The starting design is an antibody Fv set against a DUF448 domain-containing protein from a Clostridiales bacterium. All structures and binding effects described here are computed, and none comes from experiment.

Target sequence: MKSNKQPTRTCIACKQQNDKKNLLRIVKTEDGAVLDKTGKSNGRGAYICNDIKCIEKCIKSKALNRAFSTNIQPNVYEKLKEDFLAGNNQ

Starting design: VH: EVQLVESGGGLIQPGGSLRLSCVVSGFTDPPYYVSWIRQAPGKGLEWVSVIFLRGPPRYADSVKGRFTISRDSSQNTLYLQMNSLRAEDTAVYYCARIVFSSGAWGQGTLVTVSS VL: DIQMTQSPSPLSASVGDRVTITCQASQDISESLNWYQQKPGKAPKLLIHDATSLQAGVPSRFSGSGSGTDFTFTISSLQPEDIATYYCQQNGYLPLTFGGGTKVEIK

This is the structural model for those sequences.
Amino acid sequence: MKSNKQPTRTCIACKQQNDKKNLLRIVKTEDGAVLDKTGKSNGRGAYICNDIKCIEKCIKSKALNRAFSTNIQPNVYEKLKEDFLAGNNQ
Amino acid sequence: EVQLVESGGGLIQPGGSLRLSCVVSGFTDPPYYVSWIRQAPGKGLEWVSVIFLRGPPRYADSVKGRFTISRDSSQNTLYLQMNSLRAEDTAVYYCARIVFSSGAWGQGTLVTVSS
Amino acid sequence: DIQMTQSPSPLSASVGDRVTITCQASQDISESLNWYQQKPGKAPKLLIHDATSLQAGVPSRFSGSGSGTDFTFTISSLQPEDIATYYCQQNGYLPLTFGGGTKVEIK
Repeated sequence: MKSNKQPTRTCIACKQQNDKKNLLRIVKTEDGAVLDKTGKSNGRGAYICNDIKCIEKCIKSKALNRAFSTNIQPNVYEKLKEDFLAGNNQ
Repeated sequence: EVQLVESGGGLIQPGGSLRLSCVVSGFTDPPYYVSWIRQAPGKGLEWVSVIFLRGPPRYADSVKGRFTISRDSSQNTLYLQMNSLRAEDTAVYYCARIVFSSGAWGQGTLVTVSS
Repeated sequence: DIQMTQSPSPLSASVGDRVTITCQASQDISESLNWYQQKPGKAPKLLIHDATSLQAGVPSRFSGSGSGTDFTFTISSLQPEDIATYYCQQNGYLPLTFGGGTKVEIK
């Protein structure tokens, strides 16, 4: 019996495709963006590799501005790195 | 400009408790992203704990279960509650923002754990 | 945990010498590396963040390079006020970890 294909998404930082389950989801909020640990939060989502290289590239290139078609303030990117650090060790 | 000031260090016997304070100023948000770092006399720097905006605080294995980081956002103050102190906890304790480019450090407070 | 191996330690040099300190991470940390200067009795001071970025107000004789696992800190022309201990520190993963330090002395 063939297994079902896993959905794939493109990392907004490195532009490579991966299975959705292997990516971090960032959801746009009214006040900016946050890491969506459940994968089920309402709102427009963007995906990024669970890797410091992609997190740093996202911050440096401001990839969320393009992904959400809006100006994302610098403190949101700082909070993104905090969320990455907090989640990466849990 | 972010400024951090530690206090609460002193001499304590093994098994005792101390609470360190870190008063943060020049920060427009609640004092997130602050770590406690310690330096034993004549030794290098060791990360101890960090407090986040979201998610649980994190601790070095050497202090896990004995130390608790917390904040009082009404006074922009962070605390490190240190219980079951050991001689190897003797150090200057700094609060600092070291995850971001701000690089702000306090001047440190000395904790001496000795009989 | 990410081990940060720093060398040399200690280091003696003359005023005007080019000083090079290296730091090696036990796994890839991208550019998530800081360099600090610490003088006796003082808190560490951030000189370089994200491997290569010089903090405001830090003299241009200080520089950093590298990415991944191998990083270099350079003082292009050592000055008497540069007597200090220098630390690298990674901030890509918890626990945040520091190199062992390099004490720089003027001979």

With each chain numbered sequentially, the heavy chain meets the target's helical stretch from Glu78 to Ala86. Heavy-chain Tyr33 and Phe52 lie against Glu82, while Arg54 and Arg97 form salt bridges with Asp83 and Glu78. The light chain covers target Ile52 to Lys60, with its Asp28 and Glu31 pairing with Lys53 and Lys60. Each mutant is compared with the parent sequence, the best design up to that point.

## Mutant 1

Heavy-chain Arg58Glu and Phe100Met are combined with light-chain Gly92Asn. Arg58 hydrogen-bonds to the target's Ala86 backbone and touches Asn89, Phe100 rests on Glu78, and Gly92 grazes Ile52, Phe84 and Leu85. The mutant is a far poorer predicted binder and cannot be placed reliably on the target. Charge reversal, loss of a ring or crowding could each be responsible.

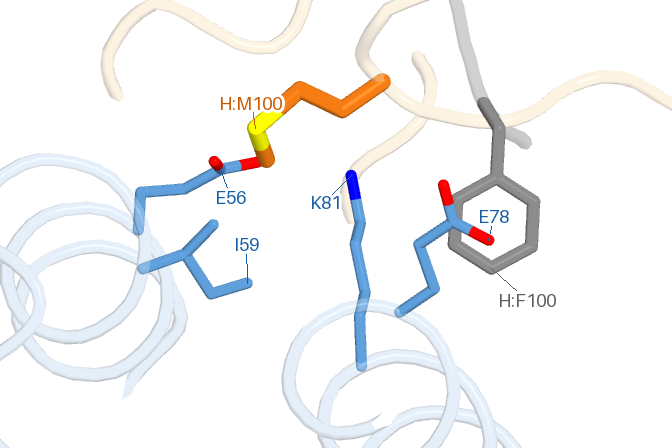
Heavy-chain Phe100Met is overlaid on the earlier pose near target Glu56, Ile59, Glu78 and Lys81, with the old side chain gray, the new one orange and the target blue. In every panel, a dashed line is a polar contact in that particular model; some don't hold up in repeat predictions, and the text doesn't count them.

## Mutant 2

Leu53Met alters a heavy-chain CDR-H2 residue that lies against target Lys79 and hydrogen-bonds through its backbone to Glu82. Predicted binding is essentially unchanged. Methionine only brushes those residues and heavy-chain Arg97 loses Glu78, but light-chain Ser32 gains a hydrogen bond to Lys81, which may compensate.

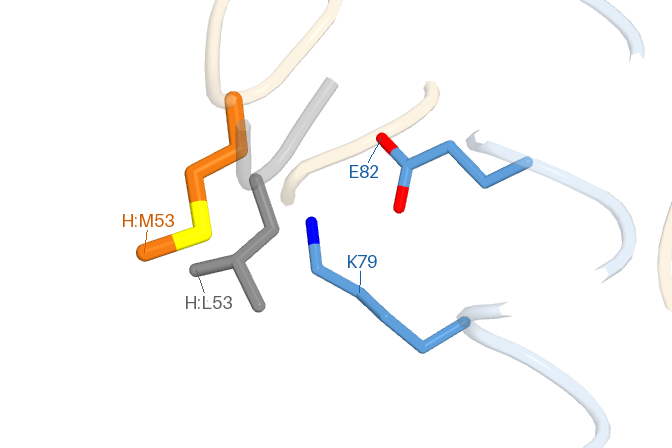
Heavy-chain Leu53Met is shown with target Lys79 and Glu82.

## Mutant 3

Light-chain Gly92, in CDR-L3 at the edge of target Ile52, Phe84 and Leu85, undergoes the replacement Gly92Asp. The result is a much poorer predicted binder, with no dependable pose. A carboxylate probably suits this hydrophobic patch badly, and the loop may also need glycine's small size or flexibility.

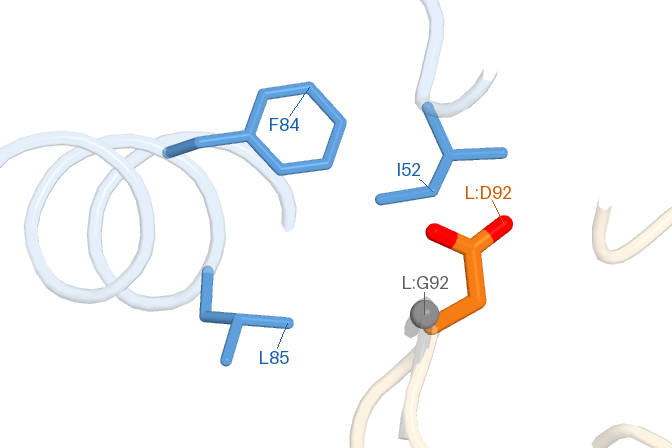
Light-chain Gly92Asp is overlaid on the earlier pose beside target Ile52, Phe84 and Leu85.

## Mutant 4

Heavy-chain Phe52Val and Arg54Lys accompany light-chain Ser32Arg. Phe52 covers target Glu82 and Ala86, Arg54 pairs with Asp83, and Ser32 hydrogen-bonds to Glu56. Together they make a far poorer predicted binder, whose position is uncertain. Arginine may be too large for the serine's site, although its effect cannot be separated from the other two.

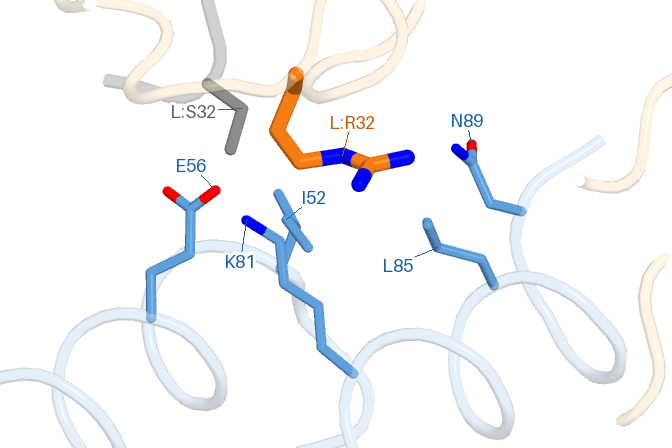
Light-chain Ser32Arg is shown with target Ile52, Glu56, Lys81, Leu85 and Asn89.

## Mutant 5

Gly55Ser adds a side chain at a heavy-chain CDR-H2 position with no consistent target contact. This mutant is a better predicted binder and becomes the parent sequence. Ser55 hydrogen-bonds to Lys37 in a target loop, so the gain probably comes from a new polar contact that needs little room.

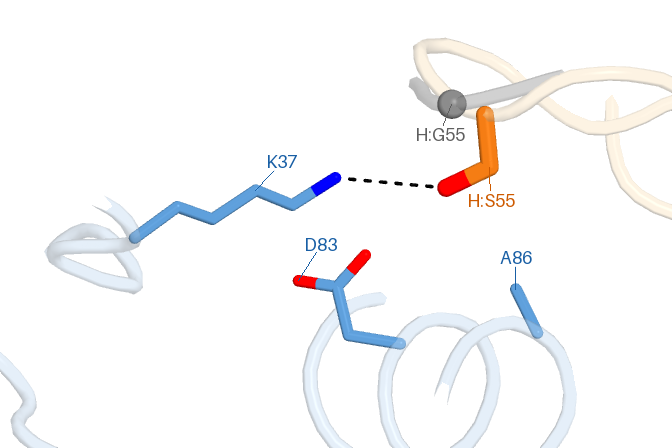
Heavy-chain Gly55Ser is shown with target Lys37, Asp83 and Ala86.

## Mutant 6

Light-chain Asp28Asn neutralizes the CDR-L1 partner of target Lys53. The mutant is neither a better nor a poorer predicted binder. The salt bridge disappears and Asn28 merely skims Ile52, suggesting that this ion pair contributes little.

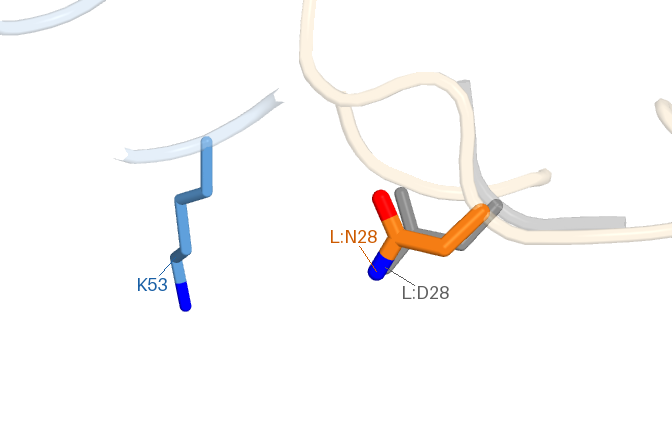
Light-chain Asp28Asn is shown with target Lys53.

## Mutant 7

In heavy-chain Phe52Asn, a small amide replaces the ring lying on target Glu82 and Ala86. Predicted binding stays about level. Asn52 retains only Ala86, while heavy-chain Tyr32 loses its bond to Glu78 and Leu53 releases Lys79 and Glu82. A new salt bridge from heavy-chain Arg97 to Glu82 may offset these losses.

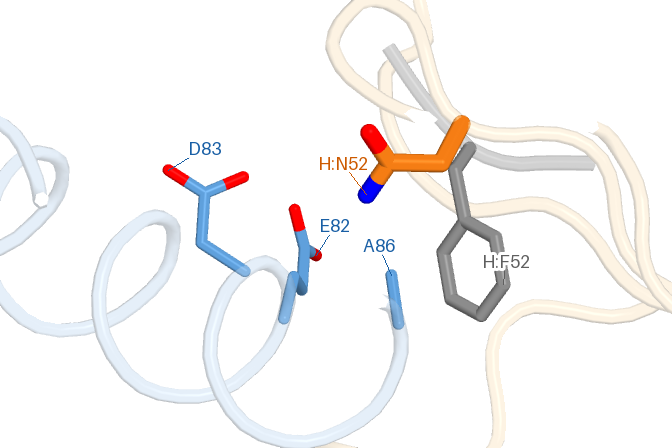
Heavy-chain Phe52Asn is shown with target Glu82, Asp83 and Ala86.

## Mutant 8

The heavy chain receives Tyr32Arg, Phe52Met and Ser55Met. Tyr32 hydrogen-bonds to target Glu78 and leans on Lys79, Phe52 covers Glu82 and Ala86, and Ser55 bonds to Lys37. A poorer predicted binder results. Arg32 forms salt bridges with Glu82 and Asp83, and both methionines touch Ala86. However, the Lys37 bond is gone, as are the heavy-chain Leu53 contacts and the Arg54 salt bridge, and these losses may outweigh the new ion pairs.

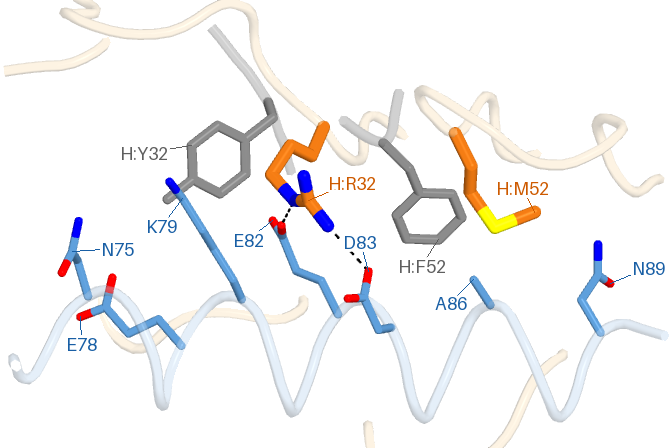
Heavy-chain Tyr32Arg and Phe52Met are shown with target residues including Glu78, Lys79, Glu82, Asp83 and Ala86.

## Mutant 9

Light-chain Ser30His enlarges a CDR-L1 residue resting on target Ile52. The mutant is a comparable predicted binder to the parent sequence. His30 lies against Lys53 and Glu56 instead, perhaps balancing the loss of the salt bridges from light-chain Asp28 and heavy-chain Arg54.

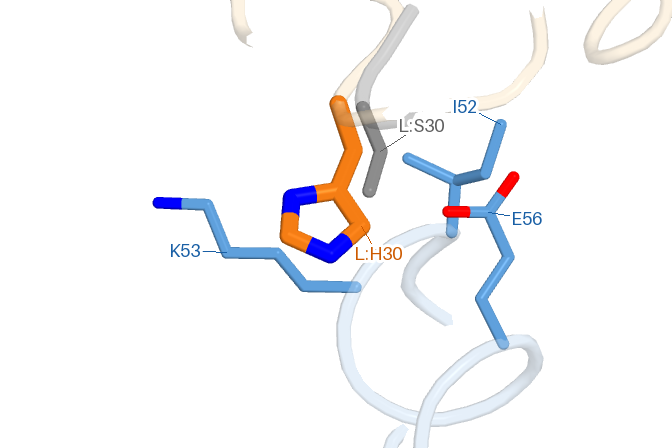
Light-chain Ser30His is shown with target Ile52, Lys53 and Glu56.

## Mutant 10

Heavy-chain Tyr32Ser shortens the CDR-H1 residue that bonds to target Glu78 and touches Lys79. It yields a better predicted binder, and the replacement joins Ser55 in the parent sequence. Ser32 only just reaches Glu82. Heavy-chain Arg97 gains a salt bridge to that glutamate, while Phe52 and Leu53 lose contacts. Removing the ring may let the loops settle more comfortably, but the contacts alone do not explain the gain.

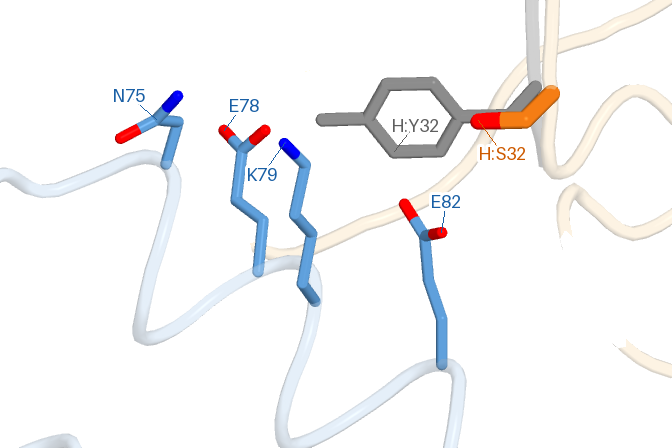
Heavy-chain Tyr32Ser is shown with target Asn75, Glu78, Lys79 and Glu82.

## Mutant 11

Heavy-chain Arg58Lys conserves the charge of a residue that now only skirts target Leu85 and Ala86. The two sequences are similar predicted binders. Lys58 hydrogen-bonds to the Ala86 backbone, while heavy-chain Arg54 loses Asp83. Either long, basic side chain appears acceptable here.

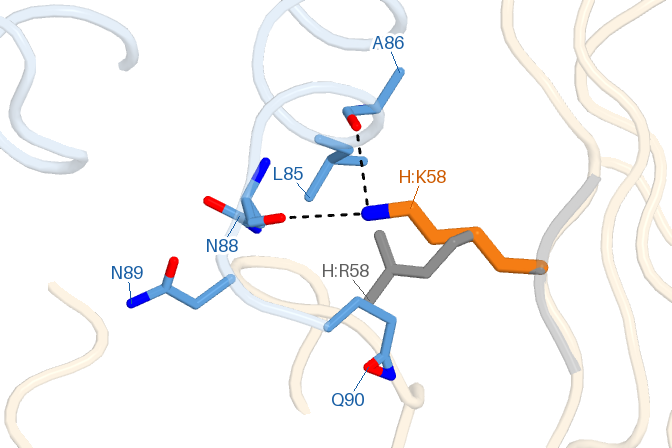
Heavy-chain Arg58Lys is shown with target Leu85, Ala86, Asn88, Asn89 and Gln90.

## Mutant 12

Heavy-chain Arg54Asp is combined with light-chain Asn91Val and Leu94Ile. Arg54 pairs with target Asp83, the Asn91 backbone bonds to Lys81, and Leu94 lightly contacts Leu85 and Gln90. The mutant is a better predicted binder, and all three replacements pass into the parent sequence.

Asp54 forms salt bridges with Lys37 and Lys79, despite lying near the like charge of Asp83. Val91 keeps the backbone bond, and Ile94 settles against Leu85. Heavy-chain Phe52 gains Glu82 and Leu85, and Leu53 regains Lys79, though Arg97 releases Glu82. An unfavorable approach of light-chain Asp50 to Glu56 also disappears. Better charge matching and hydrophobic packing are plausible causes, but no replacement can be credited individually.

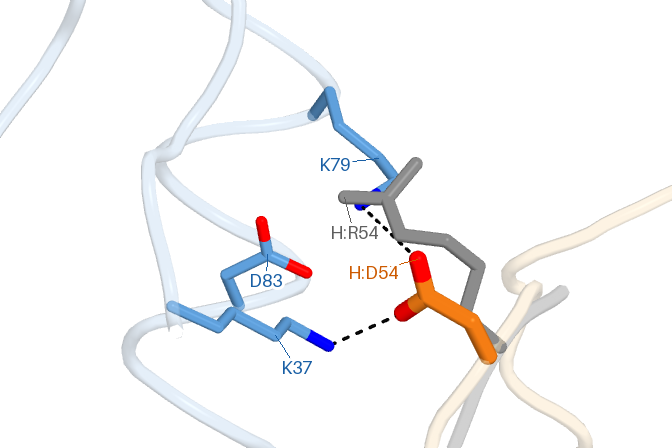
Heavy-chain Arg54Asp is shown with target Lys37, Lys79 and Asp83.

## Mutant 13

Heavy-chain Ser32Arg and Phe52Asn join light-chain Leu96Ala. Ser32 now hydrogen-bonds to target Glu82, Phe52 spans Glu82, Leu85 and Ala86, and Leu96 is in marginal contact with Leu85. This is a far poorer predicted binder, for which no credible arrangement emerges. Although Phe52Asn alone is tolerated in an earlier parent sequence, stripping two hydrophobic groups from around Leu85 while enlarging position 32 may be too disruptive.

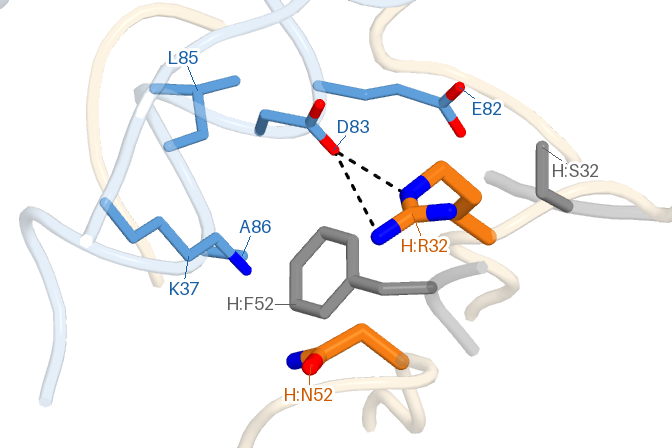
Heavy-chain Ser32Arg and Phe52Asn are shown with target Lys37, Glu82, Asp83, Leu85 and Ala86.

## Mutant 14

Heavy-chain Ser32Asn comes with light-chain Gly92Tyr and Tyr93Trp. Ser32 bonds to target Glu82, the Gly92 backbone bonds to Asn88, and Tyr93 lies on Ile52 and Asn88. The combination is a much poorer predicted binder. Asn32 scarcely reaches Glu78, Tyr92 contacts Ile52 and Phe84, and Trp93 keeps only Asn88. Both hydrogen bonds vanish, along with the hold of heavy-chain Leu53 on Lys79 and Ser55 on Lys37. Added bulk in CDR-L3 may displace the whole Fv.

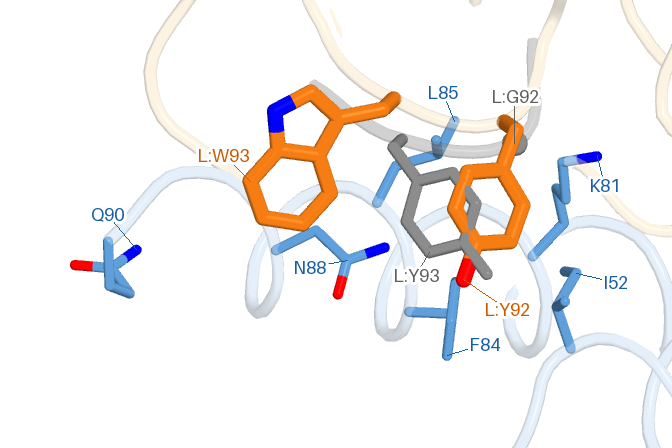
Light-chain Gly92Tyr and Tyr93Trp are shown with target residues including Ile52, Phe84, Leu85 and Asn88.

## Mutant 15

The replacements are heavy-chain Phe52Ser and light-chain Ser30Asp and Ile94Leu. Phe52 covers target Glu82, Leu85 and Ala86, Ser30 touches Ile52 and bonds to Glu56, and Ile94 rests on Leu85. Against the parent sequence, the mutant is a far poorer predicted binder. Ser52 makes no lasting contact, Leu94 only brushes the target, and heavy-chain Leu53 and Phe100 lose contacts. Asp30 pairs with Lys53 but also sits against acidic Glu56, which light-chain Asp50 again approaches. Thinner packing and crowded negative charge probably both contribute.

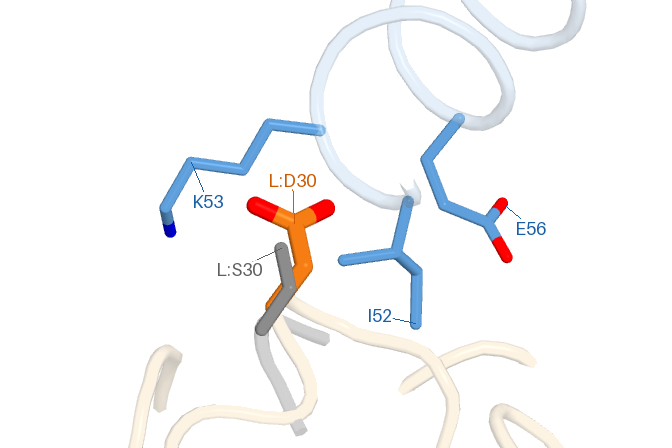
Light-chain Ser30Asp is shown with target Ile52, Lys53 and Glu56.

## Mutant 16

Heavy-chain Arg58Lys is made in the current parent sequence, where the arginine grazes target Leu85, Ala86 and Asn88. The mutant is an equivalent predicted binder. Lys58 makes only slight contact with Ala86, so no particular bond from this position seems essential.

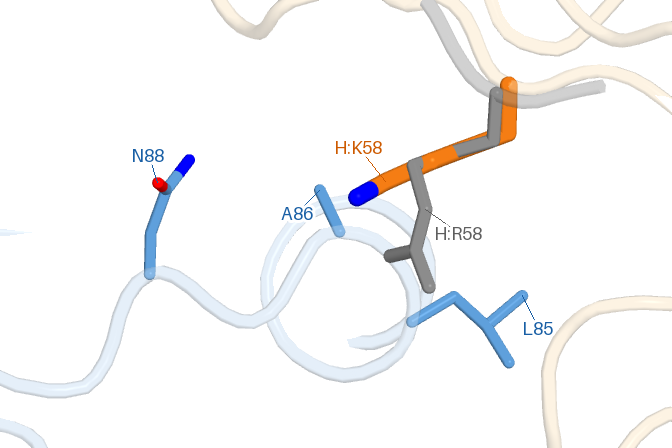
Heavy-chain Arg58Lys is shown with target Leu85, Ala86 and Asn88.

## Mutant 17

Heavy-chain Arg58Tyr puts a ring at the same position, on the fringe of target Leu85, Ala86 and Asn88. A far poorer predicted binder follows, with no reliable placement. The arginine's faint contacts do not account for this, but a positive charge or a flexible side chain may be needed near the helix end.

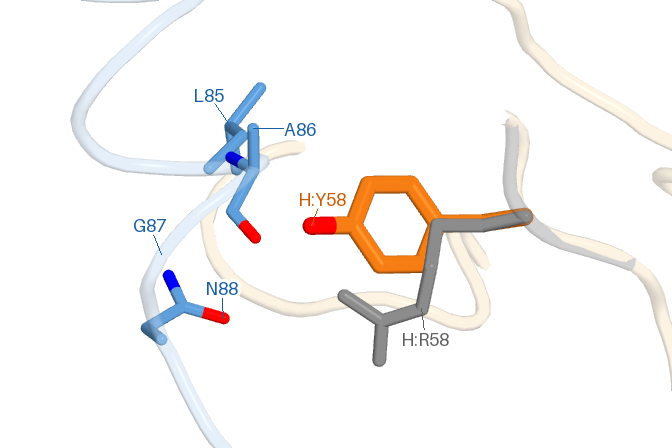
Heavy-chain Arg58Tyr is overlaid on the earlier pose beside target Leu85, Ala86, Gly87 and Asn88.

## Mutant 18

Heavy-chain Phe52Asn is combined with light-chain Glu31Lys and Val91Asp. Phe52 spans target Glu82, Leu85 and Ala86. Glu31 pairs with Lys60 and lies near Glu56, to which its backbone bonds, and the Val91 backbone bonds to Lys81. The mutant is a much poorer predicted binder. Asn52 retains only Ala86, heavy-chain Leu53 loses its contacts, and Lys31 faces the like charge of Lys60. New salt bridges, from Asp91 to Lys81 and heavy-chain Arg97 to Glu82, apparently cannot make up for that repulsion and the lost packing.

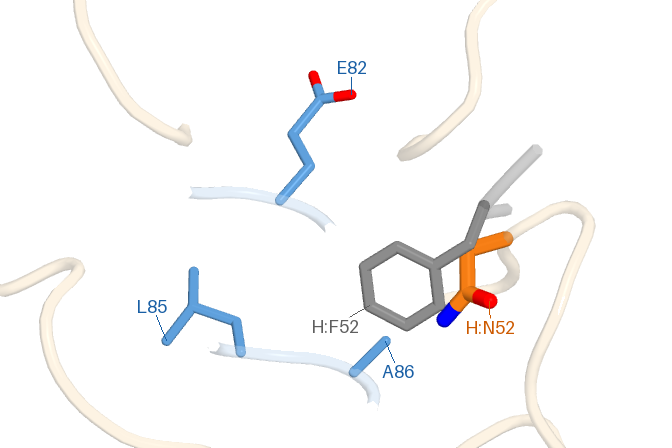
Heavy-chain Phe52Asn is shown with target Glu82, Leu85 and Ala86.

## What the predictions favor

The best design is mutant 12, which carries heavy-chain Tyr32Ser, Arg54Asp and Gly55Ser with light-chain Asn91Val and Leu94Ile. It is a far better predicted binder than the starting design, and its interface is modelled with confidence.

Final sequence: VH: EVQLVESGGGLIQPGGSLRLSCVVSGFTDPPSYVSWIRQAPGKGLEWVSVIFLDSPPRYADSVKGRFTISRDSSQNTLYLQMNSLRAEDTAVYYCARIVFSSGAWGQGTLVTVSS VL: DIQMTQSPSPLSASVGDRVTITCQASQDISESLNWYQQKPGKAPKLLIHDATSLQAGVPSRFSGSGSGTDFTFTISSLQPEDIATYYCQQVGYIPLTFGGGTKVEIK

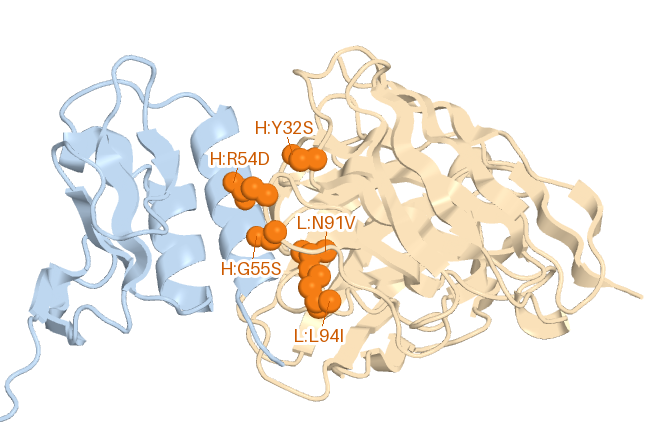
The final complex is shown with the target pale blue, the binder pale orange and the side chains that differ from the start as orange spheres.

The predictions favor aromatic and aliphatic cover for the target helix from Tyr77 to Ala86. Heavy-chain Tyr33 and Phe52 and light-chain Ile94 surround Leu85, while heavy-chain Phe100 reaches Ile59, Tyr77, Glu78 and Lys81. Small hydroxyl side chains suit the nearby polar groups, with heavy-chain Ser32 at Glu82, heavy-chain Ser55 at Lys37, and light-chain Ser32 at Glu56 and Lys81. Of these, the two heavy-chain serines each improve predicted binding on their own.

The favored charge pattern places acids at heavy-chain 54, facing Lys37 and Lys79, and at light-chain 31, facing Lys60, although neither is tested alone. Heavy-chain Arg97 meets Glu78, and heavy-chain 58 accepts arginine or lysine. Light-chain 28 and 30 and heavy-chain 53 allow some variation.

The clearest replacements to avoid are aspartate at light-chain 92 and tyrosine at heavy-chain 58. Every mutant lacking light-chain Gly92 is a far poorer predicted binder, and heavy-chain Phe52 is safer kept, since its loss is tolerated alone but in none of the combinations tried. Extra salt bridges are not expected to help when they come at the cost of the surrounding packing and hydrogen bonds.